# Nanobody replacements against a beta-lactamase hydrolase-like protein

The target is a beta-lactamase hydrolase-like protein from Rhodobacterales, possibly a single domain of it. Its site combines an N-terminal strand, a helix and neighbouring loops.

Target sequence: MEITQISDDFSTCGQLETDDLAEAKTLGFRSLICVRPDGEQKGQPTFGKIQECAKAQGLQARYVPVKPSGATEANHIAFSKALAELSEPVLGYCRSGQRAATLWRARRDTAA

Starting binder, a 124-residue nanobody: EVQLLESGGGEVQPGGSLRLSCAASGFLSSILVLSWYRQAPGKQREWVSYITLTGFTKYAESVKGRFTISRDNAKNTLYLQMSSLRAEDTAVYYCAKALTFSLSRREPIEPDVWGQGTLVTVKP

Predicted starting complex, target first:
């Protein structure tokens, strides 16, 4: 799994496993944002499980599920609100990281 | 946005020491992983060391115990302290900012920003 830095404050990756969270903290992340709906793939960790492990590592976590078919306006609003609540740097994830990257880029463009 | 410039290279005898510096023109404290790489004549560029935002460090096996990476965010500077230098350490040394980091390999994958390099020569 690879983490890609998108901006000074935001990075993306594919699906996190519970064992990845200690390393994410070591890299300097303070928060996670999951945009992958639970149940998208067999064997996928639930957001609840990731959140539980994140809390144990001192990481904040938020859940803004976005279907692979594309983000709705409600998704964009929820994503922006979640980011405003989270301590930076933030690690966003979905299956590949692409949805999280797209949401970030649309948020910045909209905010401008 | 970040520009990197190495300094501190030079000639040294085997067993000697050098300290490399990498000055950043941008805001260094927002960069999650900073790295040193080196390229010996006729060889591919190879990873040497990285340091994370929280100060965690990792080293290539060939330099472990001899090299120390550090960062000073207040001075916007990355350092590589090299000791017990050997002929095989002769290379152009580059500092770099990694765009991508492998969690499974625990290493940067593809640096986005490179410095110009500084030459280290260890005499035979």
């Amino acid at each position: 799994m690879e983490i890609t830095q998108i901006s000074d404050d935001f990075s993306t990756c594919g699906q996190l496993e519970t064992d990845d969270l200690a390393e994410a903290k070591t890299l300097g992340f303070r928060s996670l944002i999951c945009v992958r709906p639970d149940g998208e793939q067999k064997g996928q960790p639930t957001f609840g499980k990731i959140q539980e492990c994140a809390k144990a590592q001192g990481l904040q976590a938020r859940y803004v599920p976005v279907k692979p078919s594309g983000a709705t306006e409600a998704n964009h609003i929820a994503f922006s609100k979640a980011l405003a609540e989270l301590s930076e740097p933030v690690l966003g994830y979905c299956r590949s990281g692409q949805r999280a990257a797209t949401l970030w880029r649309a948020r910045r463009d909209t905010a401008a | 946005e970040v520009q990197l410039l190495e300094s501190g290279g030079g000639e040294v005898q085997p067993g000697g020491s050098l300290r490399l510096s990498c000055a950043a023109s941008g805001f260094l404290s927002s960069i999650l992983v900073l790295s040193w790489y080196r390229q010996a004549p006729g060889k591919q560029r190879e990873w040497v060391s990285y340091i994370t935002l929280t100060g965690f460090t990792k080293y290539a096996e060939s330099v472990k115990g001899r090299f120390t990476i550090s960062r000073d965010n207040a001075k916007n500077t990355l350092y590589l302290q090299m000791s017990s230098l050997r002929a095989e350490d002769t290379a152009v040394y580059y500092c770099a900012k990694a765009l991508t980091f492998s969690l499974s390999r625990r290493e940067p994958i593809e640096p986005d920003v490179w410095g110009q390099g500084t030459l280290v020569t260890v005499k035979p």

All structures and outcomes here are computed predictions, not measurements. Numbering is sequential along each chain, and residues belong to the binder unless marked as the target's.

Initially, CDR3 pairs its backbone with target M1, I3 and Q5. CDR2 meets the helix end at target T26, L27 and G28, while CDR1 reaches target Q5, D8, F29 and P89. Each mutant is built on, and compared with, the best design so far, called the incumbent.

## 1. Y50M+L99D+L103R

Does Y50M+L99D+L103R compromise recognition of the target?

Prediction: Yes, severely, so the starting design stays. In that design, CDR3's L99 pairs its backbone with target Q5, L103 lies against target M1, I3, D20 and E23, and CDR2's Y50 makes no lasting contact. The mutant cannot be placed reliably on the target. Exchanging two interface leucines for charged residues may be responsible, but no replacement is isolated.

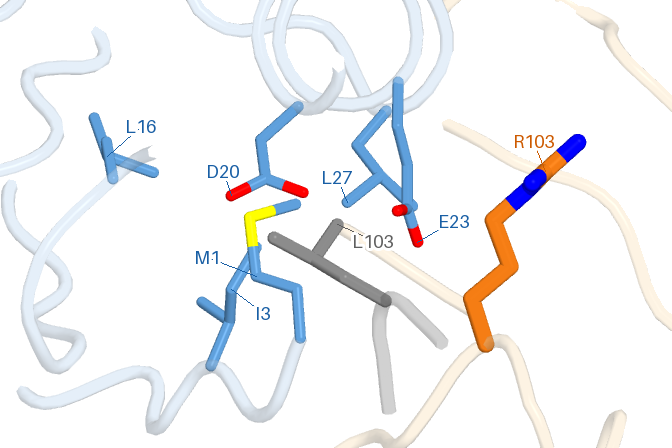
L103R, with the old side chain gray, the new one orange, and target M1, I3, L16, D20, E23 and L27 blue. Dashes in these pictures mark polar contacts in a single prediction; the text counts only contacts that most of the models share.

## 2. P111I

If the incumbent acquires P111I, which way does binding move?

Prediction: Sharply upward, and P111I is carried forward. Neither residue at this CDR3 position holds a target contact. Elsewhere, L53 gains a backbone hydrogen bond with target L27, T100 shifts from target E2 to T4, and I109 leaves target E2. Removing proline's backbone constraint may let the loop settle better along the strand.

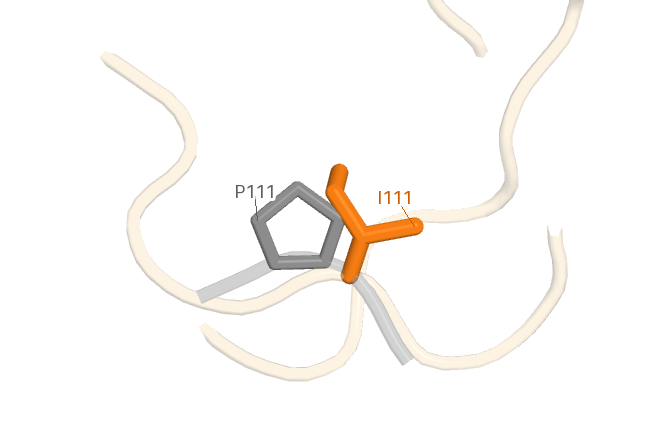
P111I, with no target residue close enough to draw.

## 3. L32T

Could L32T strengthen the binder's hold on the target?

Prediction: No, it likely weakens binding greatly, and the incumbent stays. In CDR1, L32 rests against target Q5 and F29. Threonine keeps target F29 but trades Q5 for L27, while L53 loses its new backbone bond and L99 leaves target T4. A shorter, more polar side chain probably fills this largely hydrophobic patch poorly.

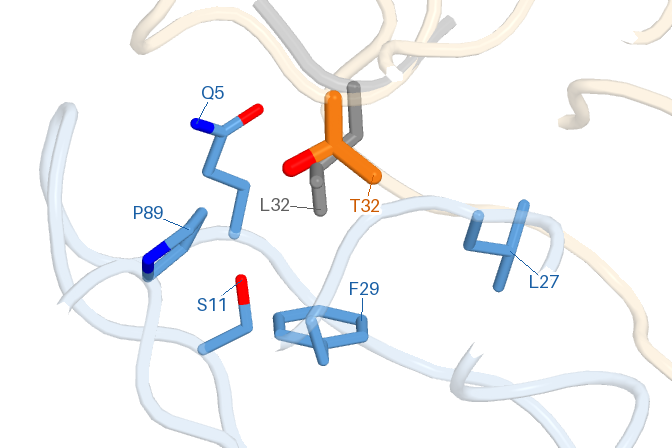
L32T among target Q5, S11, L27, F29 and P89.

## 4. S30H

Does S30H make the binder–target association less stable?

Prediction: No, it becomes more stable, and S30H joins the incumbent. This CDR1 position keeps its backbone hydrogen bond to target Q5. Where serine leans on target D8, histidine hydrogen-bonds to target D9 and reaches target E88 and P89. Its larger polar ring plausibly suits this acidic rim.

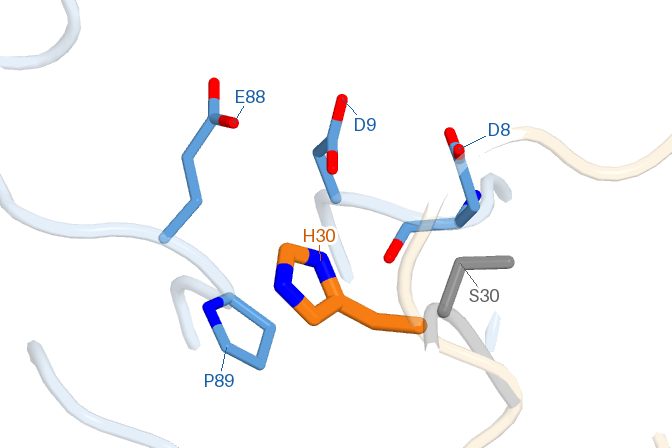
S30H beside target D8, D9, E88 and P89.

## 5. H30V+L32Y+S104V

Does H30V+L32Y+S104V compromise binding relative to the incumbent?

Prediction: Yes, heavily, and the mutant is dropped. V30 bonds through its backbone to target Q5 and D8, but lacks histidine's contacts with target D9, E88 and P89. Y32 reaches target P89 and bonds to the backbone of target D8, giving up leucine's backbone bond to target Q5. CDR3 position 104 only grazes target M1 either way. The CDR1 replacements seem the likelier causes, though their effects cannot be separated.

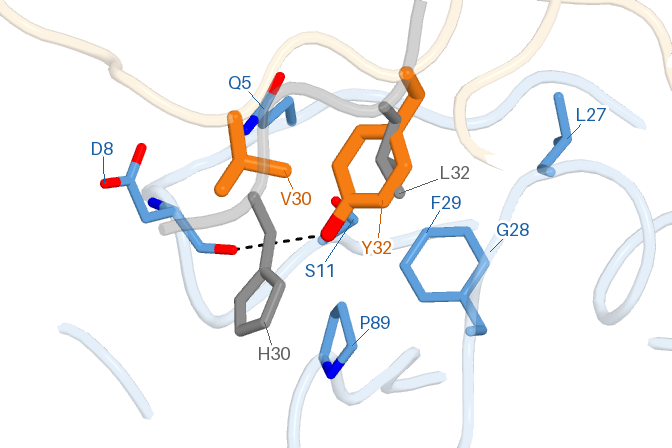
H30V+L32Y with nearby target residues, including Q5, D8, F29 and P89.

## 6. F27W+T52R+L53W

What is the verdict on F27W+T52R+L53W?

Prediction: Strongly detrimental, so the incumbent stands. In CDR2, T52 bonds to the backbone of target T26; R52 still bonds to that residue and adds a salt bridge with target E23. However, W53 loses leucine's packing against target G28 and P89, and F56 leaves target T26. CDR1 position 27 remains marginal to target D8. The added bulk may disturb CDR2's fit more than a salt bridge can repay.

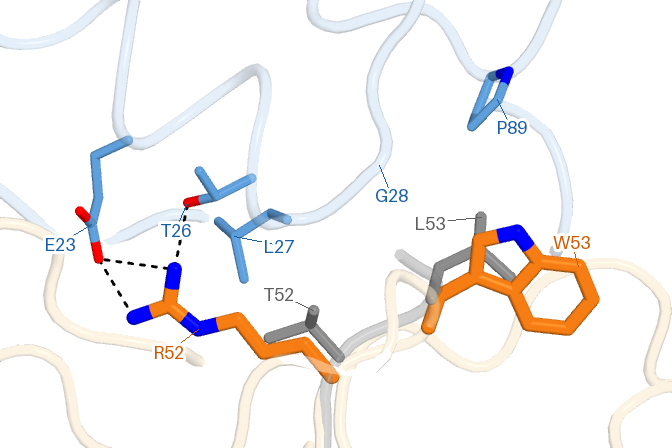
T52R+L53W facing target E23, T26, L27, G28 and P89.

## 7. T57P

Does T57P compromise recognition of the target?

Prediction: No, recognition is essentially unaffected, and the incumbent stays. Neither threonine nor proline at this CDR2 position engages the target steadily. The local backbone apparently tolerates proline's restricted geometry.

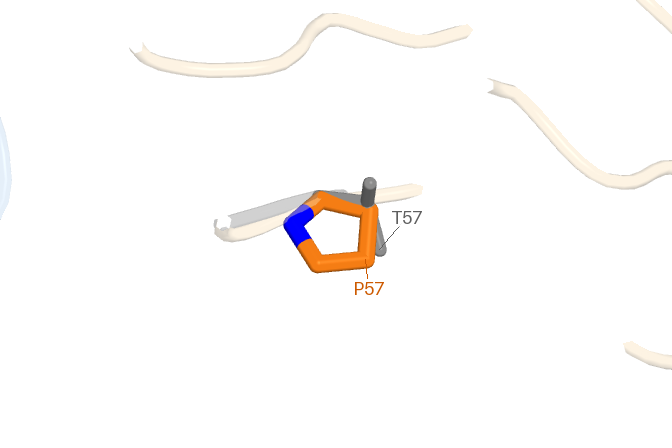
T57P, with no target residue near enough to show.

## 8. R106G

If the incumbent acquires R106G, which way does binding move?

Prediction: Probably nowhere, so the incumbent is retained. CDR3's R106 only brushes target E23, and glycine loses even that. T100 and S102 gain hydrogen bonds to target T4 and M1 respectively, while L103 loses its backbone bond with target M1 and L53 leaves target P89. Gains and losses may roughly cancel.

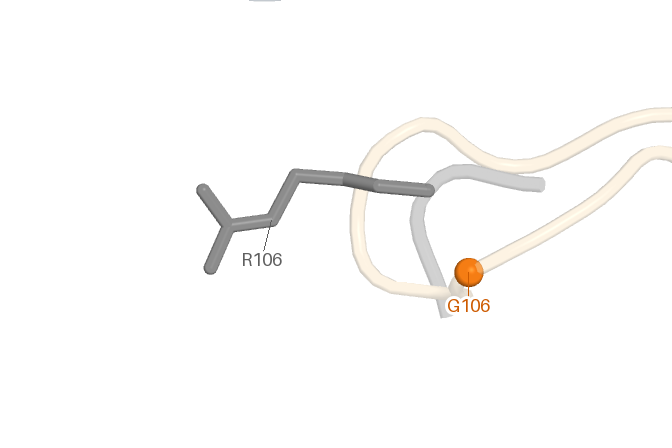
R106G, with the old binder laid onto the new pose and no target residue close enough to draw.

## 9. L28K

Could L28K boost binding to the target?

Prediction: No, binding likely stays level, and the replacement is not kept. CDR1's L28 skims target D8, whereas K28 forms a backbone hydrogen bond to it. No salt bridge appears, which may explain why a positive charge near this acid adds little.

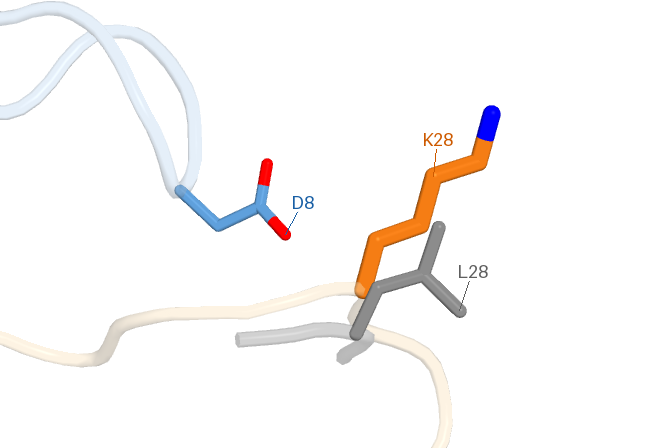
L28K next to target D8.

## 10. L32F

Does L32F make the association less stable?

Prediction: Yes, stability falls, and leucine stays. Phenylalanine keeps the packing against target Q5 and F29 and reaches target I3, but loses target G28 and the backbone bond to target Q5. H30 and L53 both leave target P89. Together with L32T, this suggests that size and shape matter here as well as hydrophobicity.

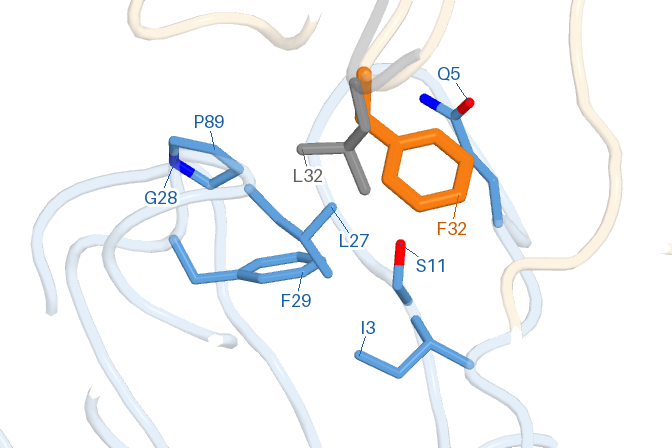
L32F amid target residues including I3, Q5, G28, F29 and P89.

## 11. I31A+L99F+I109F

Does I31A+L99F+I109F compromise binding relative to the incumbent?

Prediction: Yes, binding weakens, and none is kept. The replaced positions retain their partners: CDR1's A31 grazes target Q5, while in CDR3 F99 meets target T4 and Q5 and F109 meets target E2. CDR3 gains contacts elsewhere, but H30 loses target D9, E88 and P89. That loss may outweigh the gains, though it cannot be traced to one replacement.

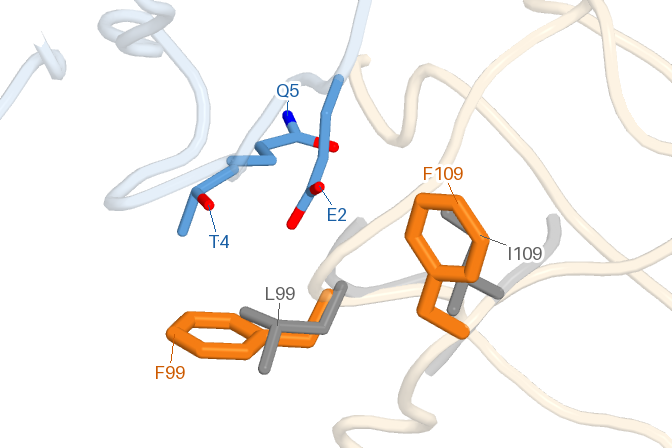
L99F+I109F alongside target E2, T4 and Q5.

## 12. L34V+T57P+R106G

What is the verdict on L34V+T57P+R106G?

Prediction: Beneficial, and all three enter the incumbent. None of the new residues contacts the target steadily, and of the old ones only R106 brushes it, at target E23. H30 exchanges target D9, E88 and P89 for a hydrogen bond to target D8, L32 gains target P89, and T100 bonds to target T4. Because T57P and R106G are each neutral alone, CDR1's L34V or the combination may be adjusting the loops indirectly.

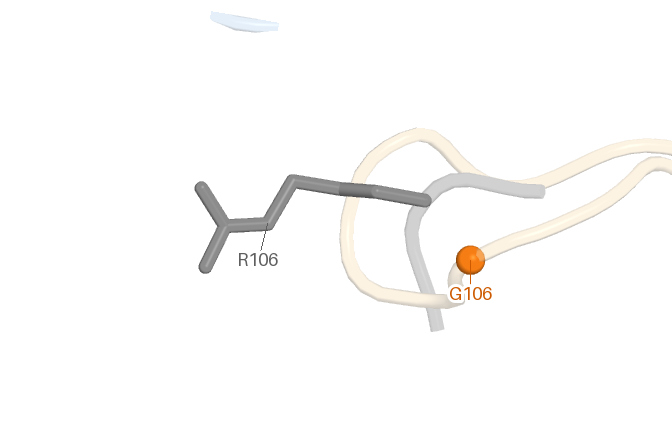
R106G in this mutant, with the old binder overlaid on the new pose and no target residue near enough to show.

## 13. L53W

Does L53W compromise recognition of the target?

Prediction: Yes, severely, so leucine remains. L53 sits against target G28, whereas tryptophan merely skims target L27. H30 also loses its bond to target D8, while gaining target P89. Glycine lets a partner approach the backbone closely, and the broad indole probably cannot nestle there as leucine does. This replacement could account for much of mutant 6's decline.

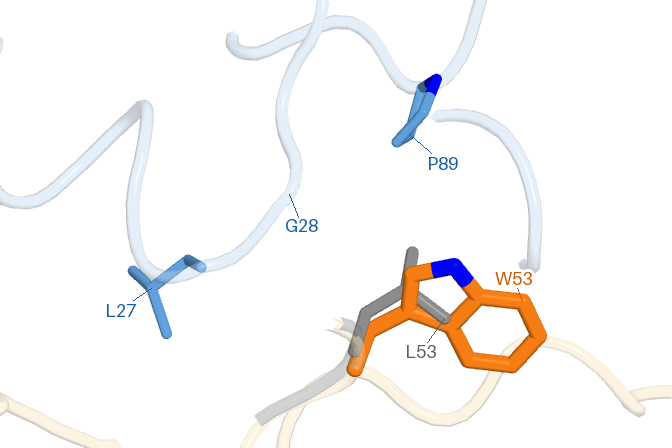
L53W near target L27, G28 and P89.

## 14. S104H

If the incumbent acquires S104H, which way does binding move?

Prediction: It most likely stays flat, and serine is retained. S104 in CDR3 has only glancing contact with target M1 and E23, and histidine just brushes the latter. The position seems too peripheral for the ring to matter.

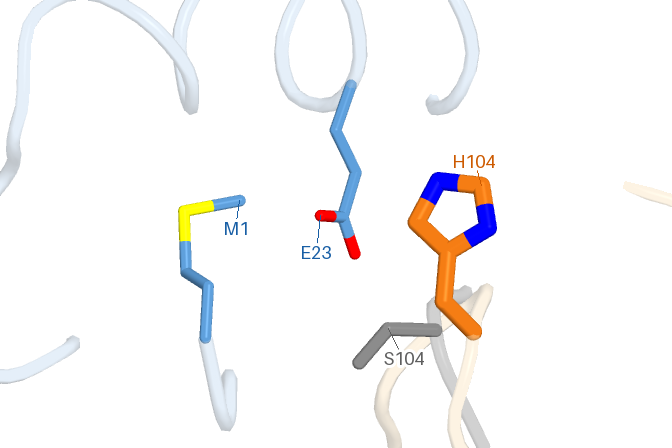
S104H beside target M1 and E23.

## 15. F101P

Could F101P tighten the binder's grip on the target?

Prediction: No, it likely reduces binding drastically and is discarded. CDR3's F101 pairs its backbone with target I3 and presses against target I3 and L27. With proline, no dependable bound arrangement emerges. Proline lacks both the aromatic ring and the backbone NH, so it probably undermines packing and strand pairing together.

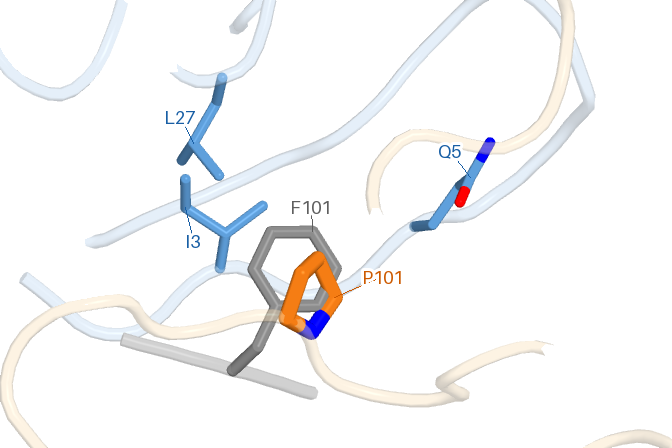
F101P with target I3, Q5 and L27.

## 16. F101W

Does F101W make the association less stable?

Prediction: Yes, much less stable, and phenylalanine stays. Tryptophan preserves the backbone bond with target I3 and the contact with target L27, but no longer packs against target I3. T100, S102 and L103 lose hydrogen bonds to target T4, M1 and E23 respectively, although L103 regains target M1. Backbone pairing appears insufficient without a side chain that fits between strand and helix.

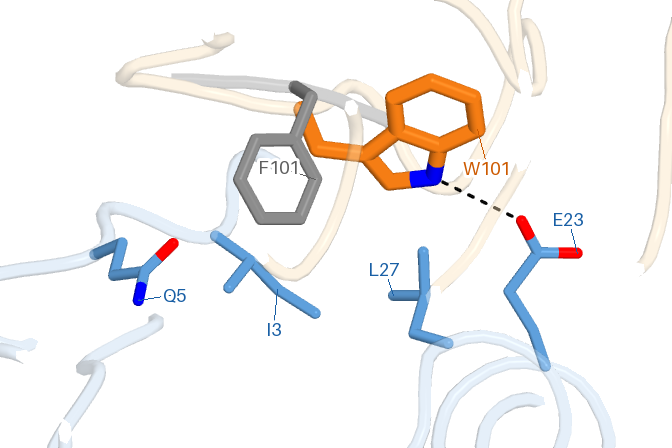
F101W among target I3, Q5, E23 and L27.

## 17. L53K

Does L53K compromise binding relative to the incumbent?

Prediction: Yes, it does, and the incumbent holds. Lysine lies against target P89 instead of G28, while L32 loses target P89. Like tryptophan, it gives up the contact with target G28, suggesting that this spot prefers a compact nonpolar side chain.

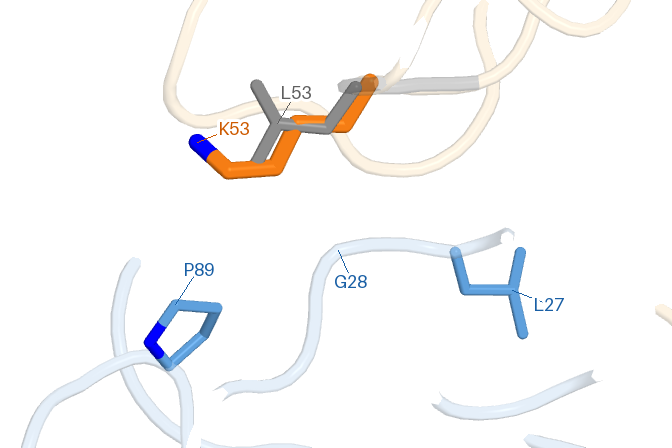
L53K facing target L27, G28 and P89.

## 18. I109V

What is the verdict on I109V?

Prediction: Detrimental, so isoleucine is kept. Both residues at this CDR3 position touch target E2, so that contact alone does not explain the result. Elsewhere, L32 leaves target P89, F101 loses its packing against target I3 and T100 its bond to target T4, while L103 regains target M1. Isoleucine's extra carbon may help support the loop.

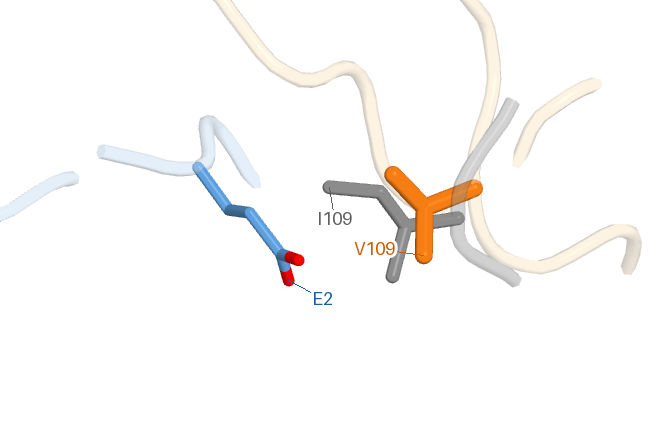
I109V next to target E2.

## The resulting design and what the target favors

The best design carries S30H+L34V+T57P+R106G+P111I. It is predicted to bind far better than the start, with a confidently modelled interface.

Final sequence: EVQLLESGGGEVQPGGSLRLSCAASGFLSHILVVSWYRQAPGKQREWVSYITLTGFPKYAESVKGRFTISRDNAKNTLYLQMSSLRAEDTAVYYCAKALTFSLSRGEPIEIDVWGQGTLVTVKP

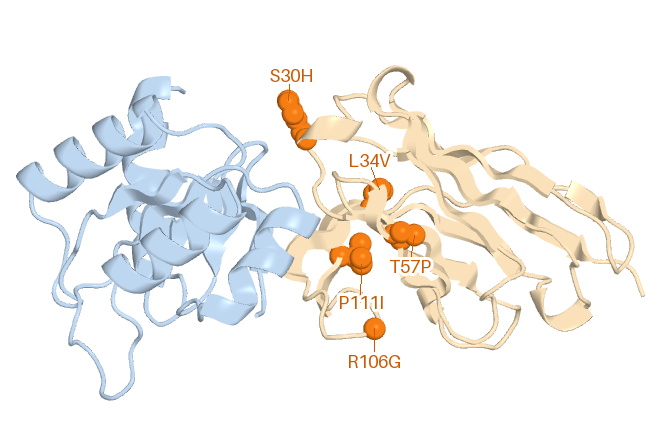
The whole final complex, with the target pale blue, the binder pale orange and side chains that differ from the start as orange spheres.

The predictions favor a CDR3 that pairs with the target's N-terminal strand, through backbone bonds from L99 to target Q5 and from F101 to target I3. Phenylalanine fits best among the residues tried at 101, and isoleucine is preferred to valine at 109. T100 and S102 add hydrogen bonds, while L103 lies along the target helix.

Around the helix end, they favor medium-sized nonpolar side chains: L32 against target Q5, F29 and P89, and L53 against target G28. The small polar T52 and T54 bond to the backbone of target T26, and histidine at 30 suits the acidic rim near target D8 and D9. Positions without target contact also matter, as P111I and the combined L34V+T57P+R106G show.

The predictions argue against proline or tryptophan at 101, threonine or aromatic rings at 32, and tryptophan or lysine at 53. Charges at 99 and 103 are suspect, though tested only in combination. Single replacements at the peripheral positions 28, 57, 104 and 106 leave predicted binding about the same.